Antibody variants against a Methylophaga HPt domain-containing protein

The target is an HPt domain-containing protein from Methylophaga, possibly just one domain of it. The binder, an antibody Fv, sits across a largely helical surface and an adjoining loop. All structures here are modeled, so every effect on binding is a prediction rather than a measurement.

Target sequence: MERETTHALWDREGAYNRLLNDEALLQKMMQMFLDNVEKAMSVLESSRSQKDFVSIKAHAHKLKGSASAVGALRVVDDCIAIEEAANATDIERIESEMSLLKNDISDIQLTMTDYLNHNTT

Starting Fv: VH: QVQLVQSGAEVKKPGSSVKVSCKASGGTFNDYKISWVRQAPGQGLEYLGEVLSVLSKANYNKKFKGRVTITADKSTSTAYMELSSLRSEDTAVYYCARQPGIFADPYNYEEYWGQGTMVTVSS VL: DVVMTQSPLSLPVTLGQPASISCRSSQSLDNKIYLYNSNWFQQRPGQSPRRLIYKLSNRDSGVPDRFSGSGSGTDFTLKISRVEAEDVGVYYCMQPFKKERTFGQGTKLEIK

The predicted pose of the binder on its target:
Amino acid sequence: MERETTHALWDREGAYNRLLNDEALLQKMMQMFLDNVEKAMSVLESSRSQKDFVSIKAHAHKLKGSASAVGALRVVDDCIAIEEAANATDIERIESEMSLLKNDISDIQLTMTDYLNHNTT
Amino acid sequence: QVQLVQSGAEVKKPGSSVKVSCKASGGTFNDYKISWVRQAPGQGLEYLGEVLSVLSKANYNKKFKGRVTITADKSTSTAYMELSSLRSEDTAVYYCARQPGIFADPYNYEEYWGQGTMVTVSS
Amino acid sequence: DVVMTQSPLSLPVTLGQPASISCRSSQSLDNKIYLYNSNWFQQRPGQSPRRLIYKLSNRDSGVPDRFSGSGSGTDFTLKISRVEAEDVGVYYCMQPFKKERTFGQGTKLEIK
């Protein structure tokens, strides 16, 4: 089983440093990401089913921004790929990239939830 | 190409304040982090604090908390460091440094430095 | 506060020879949350500081591969595999972990 070596699932240190080395702010941003990510995925999947490429790109772009703020690097990569596929109106690529996105969202949700459960207060 | 240009040298009396500017040019992002570092003559580097432009939130070295204020003006792409109640020990070159903000590409770790601003505190 | 202590403070080196600068933190910077770290900076005579190394071992753009960073726990090292004339200057380690980022005292590298 090949490990992903160039892009970590989560760059916590990078996000921490960009958030002024403020752990409370990082955790607040992480919680906001987690609270909204299921809605973001639902809207993105609805746009895909309607083949609304403009909405697919817009929602992937928004998810990319929130993922970037908390250092969810693989989610960022997946969103970039979806934006590119939407620009090319490549529905087959959108479907494959959204499958990867779903897996990486599940992984980052587990990782961040575990972190928050063990590092609050 | 991002360039950081700082305001010119200043001579100040003890007890007064100084405000040093750091203007960025190049690039299209208004989301950045600016850090401030000083260096007294013949001495090492000392961190003062930083500001995150998109949130207008600053973090300070507590040695200087209460005397230092760091702000950012997105409309002019300029950050400011103000140091109050100046003493002779505050005589130093003051540097700004810029990094990408929180919504920028997280793979971008580029760091740019200003040319420095000499602040001399003497009576 | 985390104190970063550099050694040596003065480093005369023969051109083409290796150089090594040590930095020790007063507290471990390696925990479950943050595994790293030291950044390294170079300041050539009369110039602004320039970051060489971030996140322990990553070189900034344009930094020659003769510079490398390493370390763990409280002990960090900057190595220059072959010193060149342009490497003259003062080198600083810095811990980027705490809100009060702190620099080492600096190591002055000179060609002897």
């Amino acid at each position: 089983m090949e490990r992903e070596t160039t892009h970590a699932l989560w760059d916590r240190e990078g996000a921490y440093n960009r958030l002024l080395n403020d752990e409370a702010l990082l955790q607040k941003m992480m919680q906001m990401f987690l609270d909204n990510v299921e809605k973001a995925m639902s809207v993105l999947e609805s746009s895909r089913s309607q083949k609304d490429f403009v909405s697919i790109k817009a929602h992937a772009h928004k998810l990319k921004g929130s993922a970037s703020a908390v250092g969810a690097l693989r989610v960022v990569d997946d969103c970039i790929a979806i934006e590119e596929a939407a620009n090319a109106t490549d529905i087959e690529r959108i479907e494959s990239e959204m499958s990867l996105l779903k897996n990486d969202i599940s992984d980052i949700q587990l990782t961040m939830t575990d972190y928050l459960n063990h590092n609050t207060t | 190409q991002v360039q950081l240009v700082q305001s010119g040298a200043e001579v100040k009396k003890p007890g007064s304040s100084v405000k040093v500017s750091c203007k960025a040019s190049g690039g299209t992002f208004n989301d950045y982090k600016i850090s401030w570092v000083r260096q007294a003559p013949g001495q090492g580097l000392e961190y003062l604090g930083e500001v995150l432009s998109v949130l207008s939130k600053a973090n300070y070295n507590k040695k200087f908390k209460g005397r230092v204020t760091i702000t950012a003006d997105k409309s002019t792409s300029t950050a400011y460091m103000e140091l109050s109640s100046l003493r002779s020990e505050d005589t130093a070159v003051y540097y700004c440094a810029r990094q990408p903000g929180i919504f920028a590409d997280p793979y971008n770790y580029e760091e740019y430095w200003g040319q420095g601003t000499m602040v001399t505190v003497s009576s | 506060d985390v104190v970063m202590t550099q050694s040596p403070l003065s480093l005369p080196v023969t051109l083409g020879q290796p150089a090594s600068i040590s930095c020790r933190s007063s507290q471990s910077l390696d925990n479950k949350i943050y595994l790293y770290n030291s950044n390294w900076f170079q300041q050539r005579p009369g110039q602004s500081p320039r970051r060489l190394i971030y996140k322990l071992s990553n070189r900034d753009s344009g930094v020659p591969d003769r510079f490398s960073g390493s370390g763990s726990g409280t002990d960090f090292t900057l190595k220059i595999s072959r010193v060149e004339a342009e490497d003259v200057g003062v080198y600083y380690c810095m811990q980027p972990f705490k809100k009060e980022r702190t620099f080492g005292q600096g190591t002055k590298l000179e060609i002897k």

Numbering runs sequentially along each chain. At the start, heavy-chain Lys33 and CDR-H2 surround the target's loop residue Leu20, while CDR-L3 hydrogen-bonds to neighboring Asn21. CDR-H3 reaches across the helices from target Arg18 to Asp77. This design is the first incumbent, the running best on which each variant is built and against which it is judged.

Heavy-chain Lys57Trp is predicted to bind much more weakly. The CDR-H2 lysine lies against target Leu20 and Leu25, whereas tryptophan keeps only Leu25. Heavy-chain Lys33 also loses Leu20, and CDR-H3 gives up contacts with target Arg18 and Ser68, suggesting that the bulky ring disturbs the wider fit.

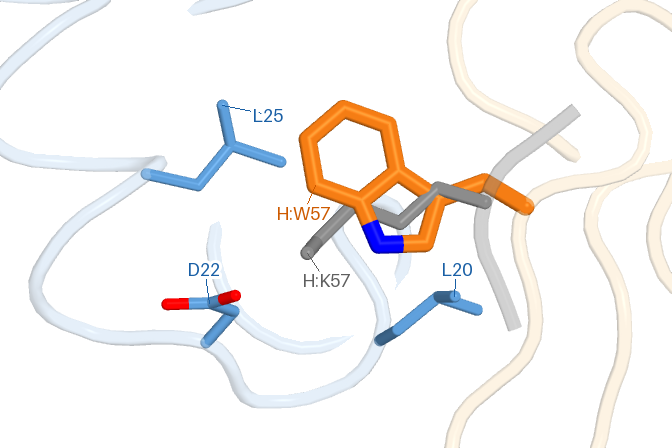
Heavy-chain Lys57Trp, with the old side chain gray, the new one orange, and target Leu20, Asp22 and Leu25 blue. Dashes in these pictures mark polar contacts in a single prediction; the discussion ignores those that don't recur across predictions.

Light-chain Tyr34Ile leaves predicted binding about the same. This CDR-L1 position trades target Glu13 and Tyr16 for Tyr115. The CDR-H3 backbone gains hydrogen bonds to target Arg18 but loses its bond to Ser68, so gains and losses may cancel. The incumbent stays.

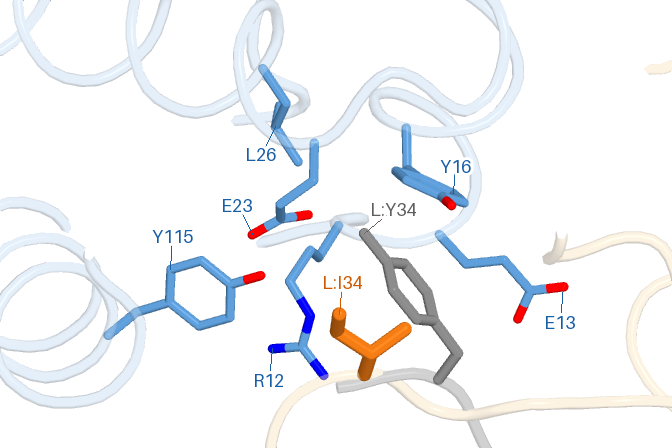
Light-chain Tyr34Ile with nearby target residues, including Glu13, Tyr16 and Tyr115.

With heavy-chain Lys33Arg + Gly101Gln, the Fv is predicted to bind far more weakly. In the incumbent, Lys33 of CDR-H1 contacts target Leu20 and hydrogen-bonds to the Asn17 backbone, while Gly101 of CDR-H3 grazes target Arg18. The variant cannot be placed reliably, and neither replacement can be blamed individually.

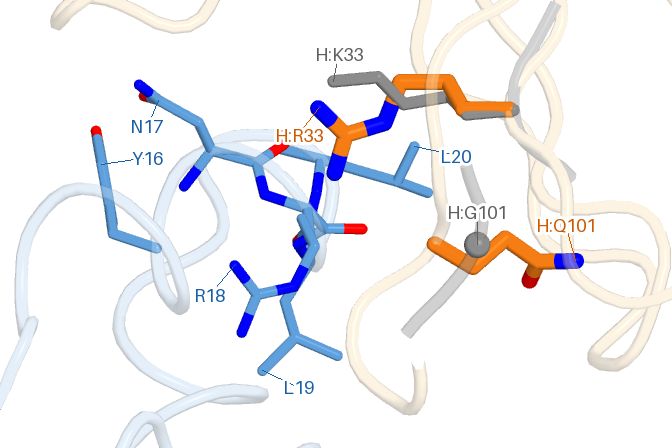
Heavy-chain Lys33Arg + Gly101Gln laid onto the incumbent's pose, beside target Tyr16 through Leu20.

Heavy-chain Leu52Tyr is predicted to bind much more weakly. The leucine belongs to the CDR-H2 cluster around target Leu20. A larger, more polar ring may not fit there, although there is no trustworthy pose to confirm this.

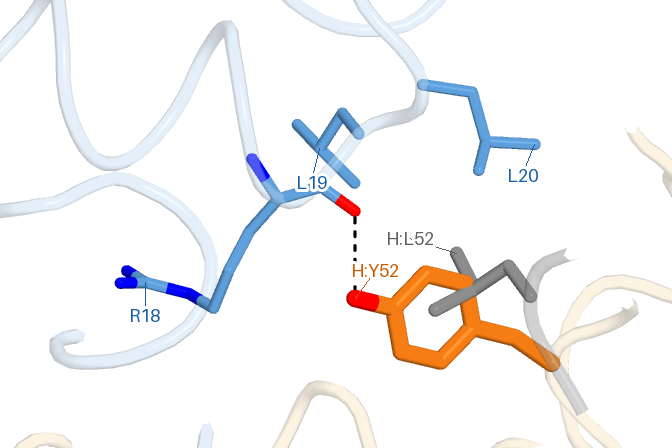
Heavy-chain Leu52Tyr near target Arg18, Leu19 and Leu20.

For heavy-chain Gly101Ala, predicted binding is far weaker. Adding only a methyl group near target Arg18 leaves the pose uncertain. Together with the glutamine-containing variant, this suggests that the loop needs glycine's small size or backbone freedom.

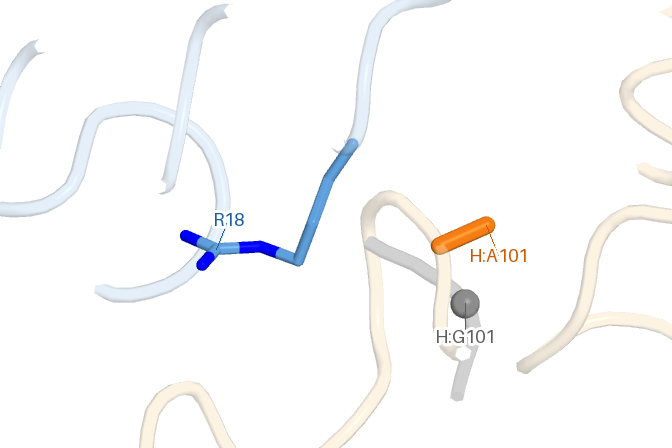
Heavy-chain Gly101Ala beside target Arg18.

Heavy-chain Ile102Pro is predicted to bind more tightly. Proline keeps isoleucine's contacts with target Arg18 and Leu19 and adds Ala69, while its backbone hydrogen-bonds to Ser68 and Ala69. Heavy-chain Phe103 also reaches target Met29. The proline ring may hold CDR-H3 in a shape that suits these helices, and this variant becomes the incumbent.

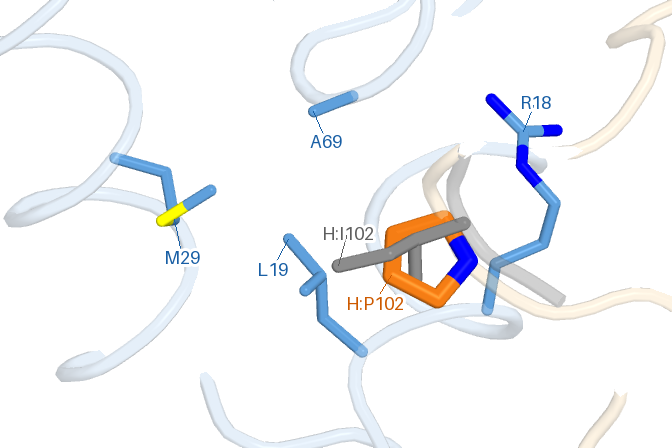
Heavy-chain Ile102Pro among target Arg18, Leu19, Met29 and Ala69.

Heavy-chain Asp105Thr + light-chain Arg101Tyr tightens predicted binding. The CDR-H3 aspartate has no consistent partner, whereas threonine meets the hydrophobic target Val76. In CDR-L3, tyrosine preserves arginine's hydrogen bond to target Asn21 and also bonds to Asn17. Heavy-chain Phe103 meanwhile exchanges target Met29 for Gly65 and Ser68. Either replacement could account for the gain, and both pass into the incumbent.

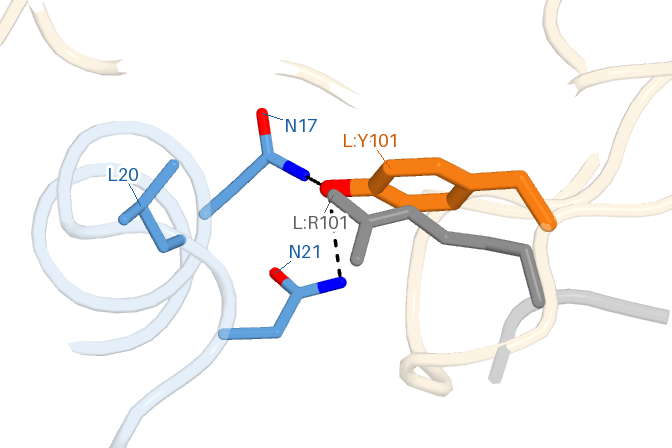
Light-chain Arg101Tyr with target Asn17, Leu20 and Asn21.

Heavy-chain Tyr107Leu + light-chain Phe97Ser is predicted to bind more weakly. The CDR-H3 tyrosine hydrogen-bonds to target Asp77 and rests against Ile80, but leucine only brushes Leu73. The CDR-L3 position makes little contact in either the incumbent or the variant. Losing the tyrosine therefore seems the likelier cause, though the pair does not isolate it.

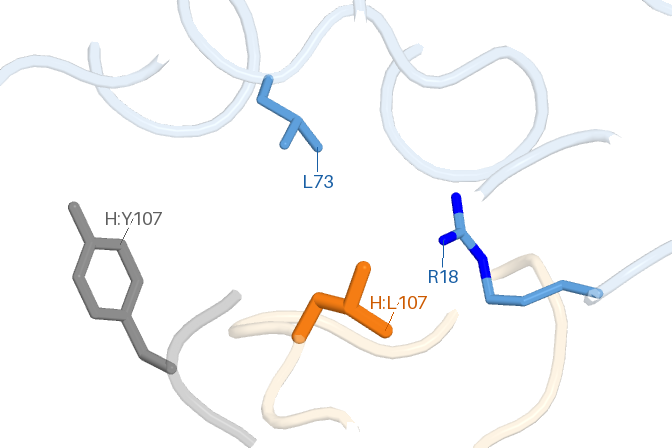
Heavy-chain Tyr107Leu near target Arg18 and Leu73, with the incumbent laid onto the new pose.

Heavy-chain Ala104Ser is predicted to bind more tightly and is carried forward. Both residues merely skim target Ser68, and the new hydroxyl shows no steady bond to the target. Elsewhere in CDR-H3, Phe103 regains target Met29 and Pro106 settles against target Ser68 and Val76, but other contacts, including hydrogen bonds to Asn17 and Ser68, disappear. These exchanges do not clearly explain the gain.

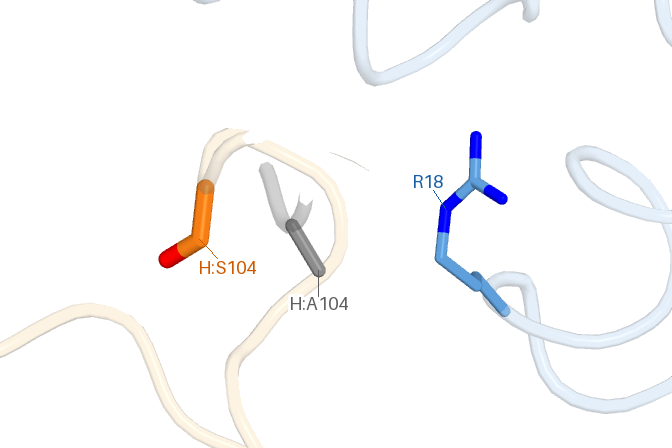
Heavy-chain Ala104Ser beside target Arg18.

With heavy-chain Lys33Phe + Tyr107His, predicted binding weakens sharply. The pose shifts, and phenylalanine lies against target Leu25, Lys28, Met29 and Met32 instead of Leu20, which heavy-chain Leu52 and Lys57 also release. Histidine keeps none of tyrosine's hydrogen bonds to target His7 and Asp77. Both regions suffer, so the cost cannot be assigned to one replacement.

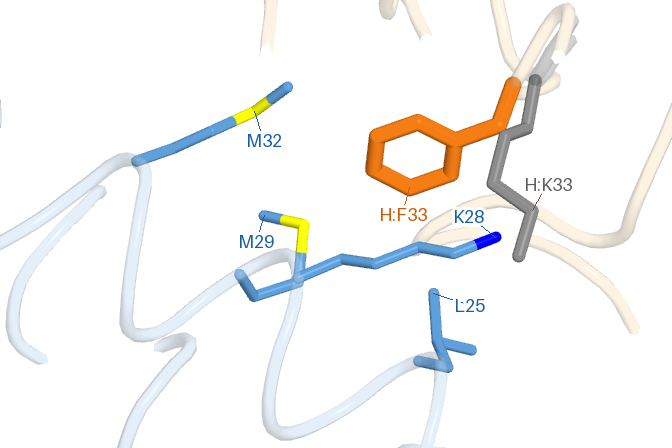
Heavy-chain Lys33Phe with target Leu25, Lys28, Met29 and Met32, the incumbent superimposed on the new pose.

Heavy-chain Phe103Tyr + light-chain Tyr34Ser is predicted to bind more weakly. The new tyrosine retains target Met29 and Ala69 and adds Gly65 and Ser66, while the light-chain position loses only a glancing contact with target Tyr16. Partly burying a hydroxyl at a hydrophobic patch could be costly, but the contacts do not settle the cause.

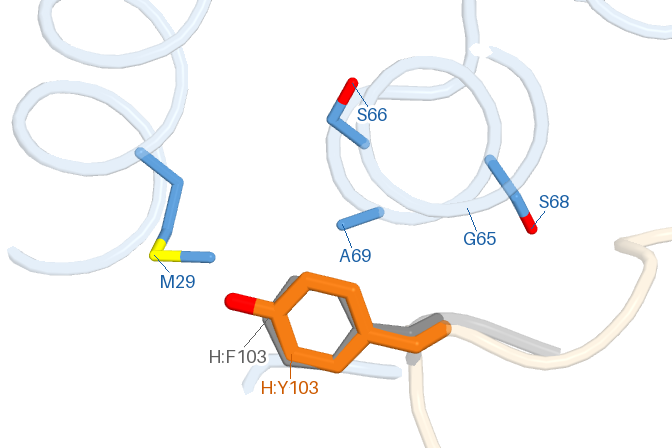
Heavy-chain Phe103Tyr with target Met29, Gly65, Ser66, Ser68 and Ala69.

Light-chain Tyr34Asp makes no appreciable difference to predicted binding and is not kept. Tyrosine hardly reaches target Tyr16, and aspartate finds no lasting partner. As with isoleucine, the result suggests that this side chain contributes little.

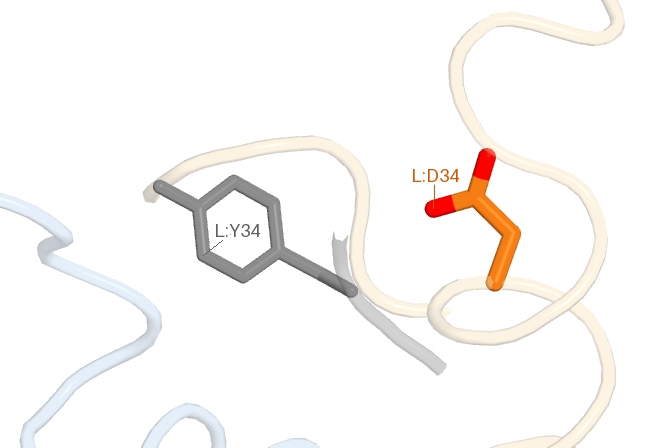
Light-chain Tyr34Asp, with the incumbent laid onto the new pose and no target residue close enough to draw.

Heavy-chain Leu52Tyr + light-chain Tyr34Asn is predicted to bind far more weakly. Leucine contacts target Leu19 and Leu20, but the variant adopts a different pose, with its new tyrosine just reaching target Asp114 and the asparagine unengaged. Leu52Tyr is the probable cause, since it fares badly alone, whereas single replacements of light-chain Tyr34 are tolerated.

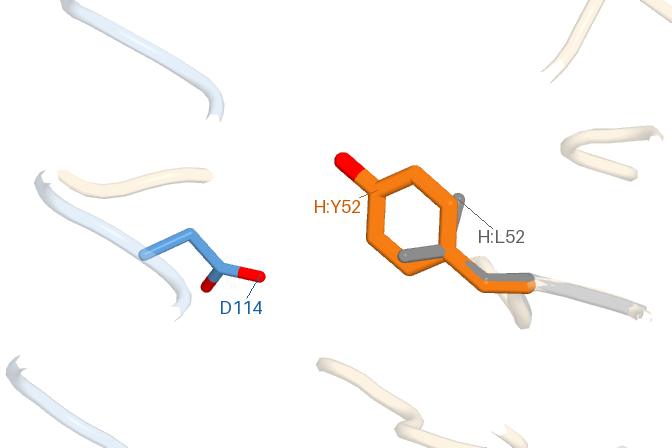
Heavy-chain Leu52Tyr near target Asp114, with the incumbent superimposed on the new pose.

For heavy-chain Tyr107Asn, the prediction is much weaker binding. Tyrosine both lies against and hydrogen-bonds to target His7 and Asp77, and asparagine holds neither. New light-chain backbone bonds to target Arg12 and Asn21 apparently do not compensate. Like leucine and histidine, asparagine probably lacks the reach of a ring tipped with a hydroxyl.

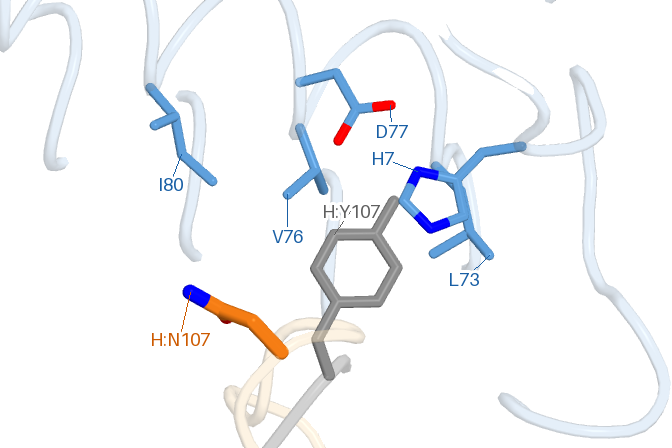
Heavy-chain Tyr107Asn with target His7, Leu73, Val76, Asp77 and Ile80.

The best design of the series carries heavy-chain Ile102Pro + Ala104Ser + Asp105Thr and light-chain Arg101Tyr. It is predicted to bind far more tightly than the start, and its interface is modeled with confidence.

Final Fv: VH: QVQLVQSGAEVKKPGSSVKVSCKASGGTFNDYKISWVRQAPGQGLEYLGEVLSVLSKANYNKKFKGRVTITADKSTSTAYMELSSLRSEDTAVYYCARQPGPFSTPYNYEEYWGQGTMVTVSS VL: DVVMTQSPLSLPVTLGQPASISCRSSQSLDNKIYLYNSNWFQQRPGQSPRRLIYKLSNRDSGVPDRFSGSGSGTDFTLKISRVEAEDVGVYYCMQPFKKEYTFGQGTKLEIK

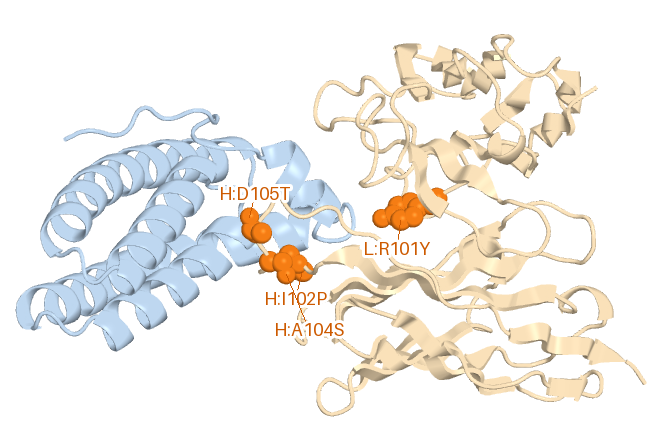
The final complex, with the target pale blue, the Fv pale orange, and side chains that differ from the start as orange spheres.

Against this target, the predictions favor an interface carried mainly by the heavy chain. Heavy-chain Lys33, Glu50, Leu52, Lys57 and Asn59 enclose target Leu20, and aromatic replacements at 52 and 57 are best avoided. In CDR-H3, the preference is for glycine at 101, proline at 102 against target Leu19 and Ala69, and probably a nonpolar ring at 103 against Met29. Small hydroxyl-bearing residues at heavy-chain 104 and 105 lead into Pro106, which covers target Leu73 and Val76. Heavy-chain 107 should stay tyrosine to reach target His7 and Asp77, as every variant with a shorter side chain there ranks lower. In the light chain, position 34 is permissive, while Tyr101 supplies a hydrogen bond to target Asn21, though its predicted benefit is seen only together with heavy-chain Thr105.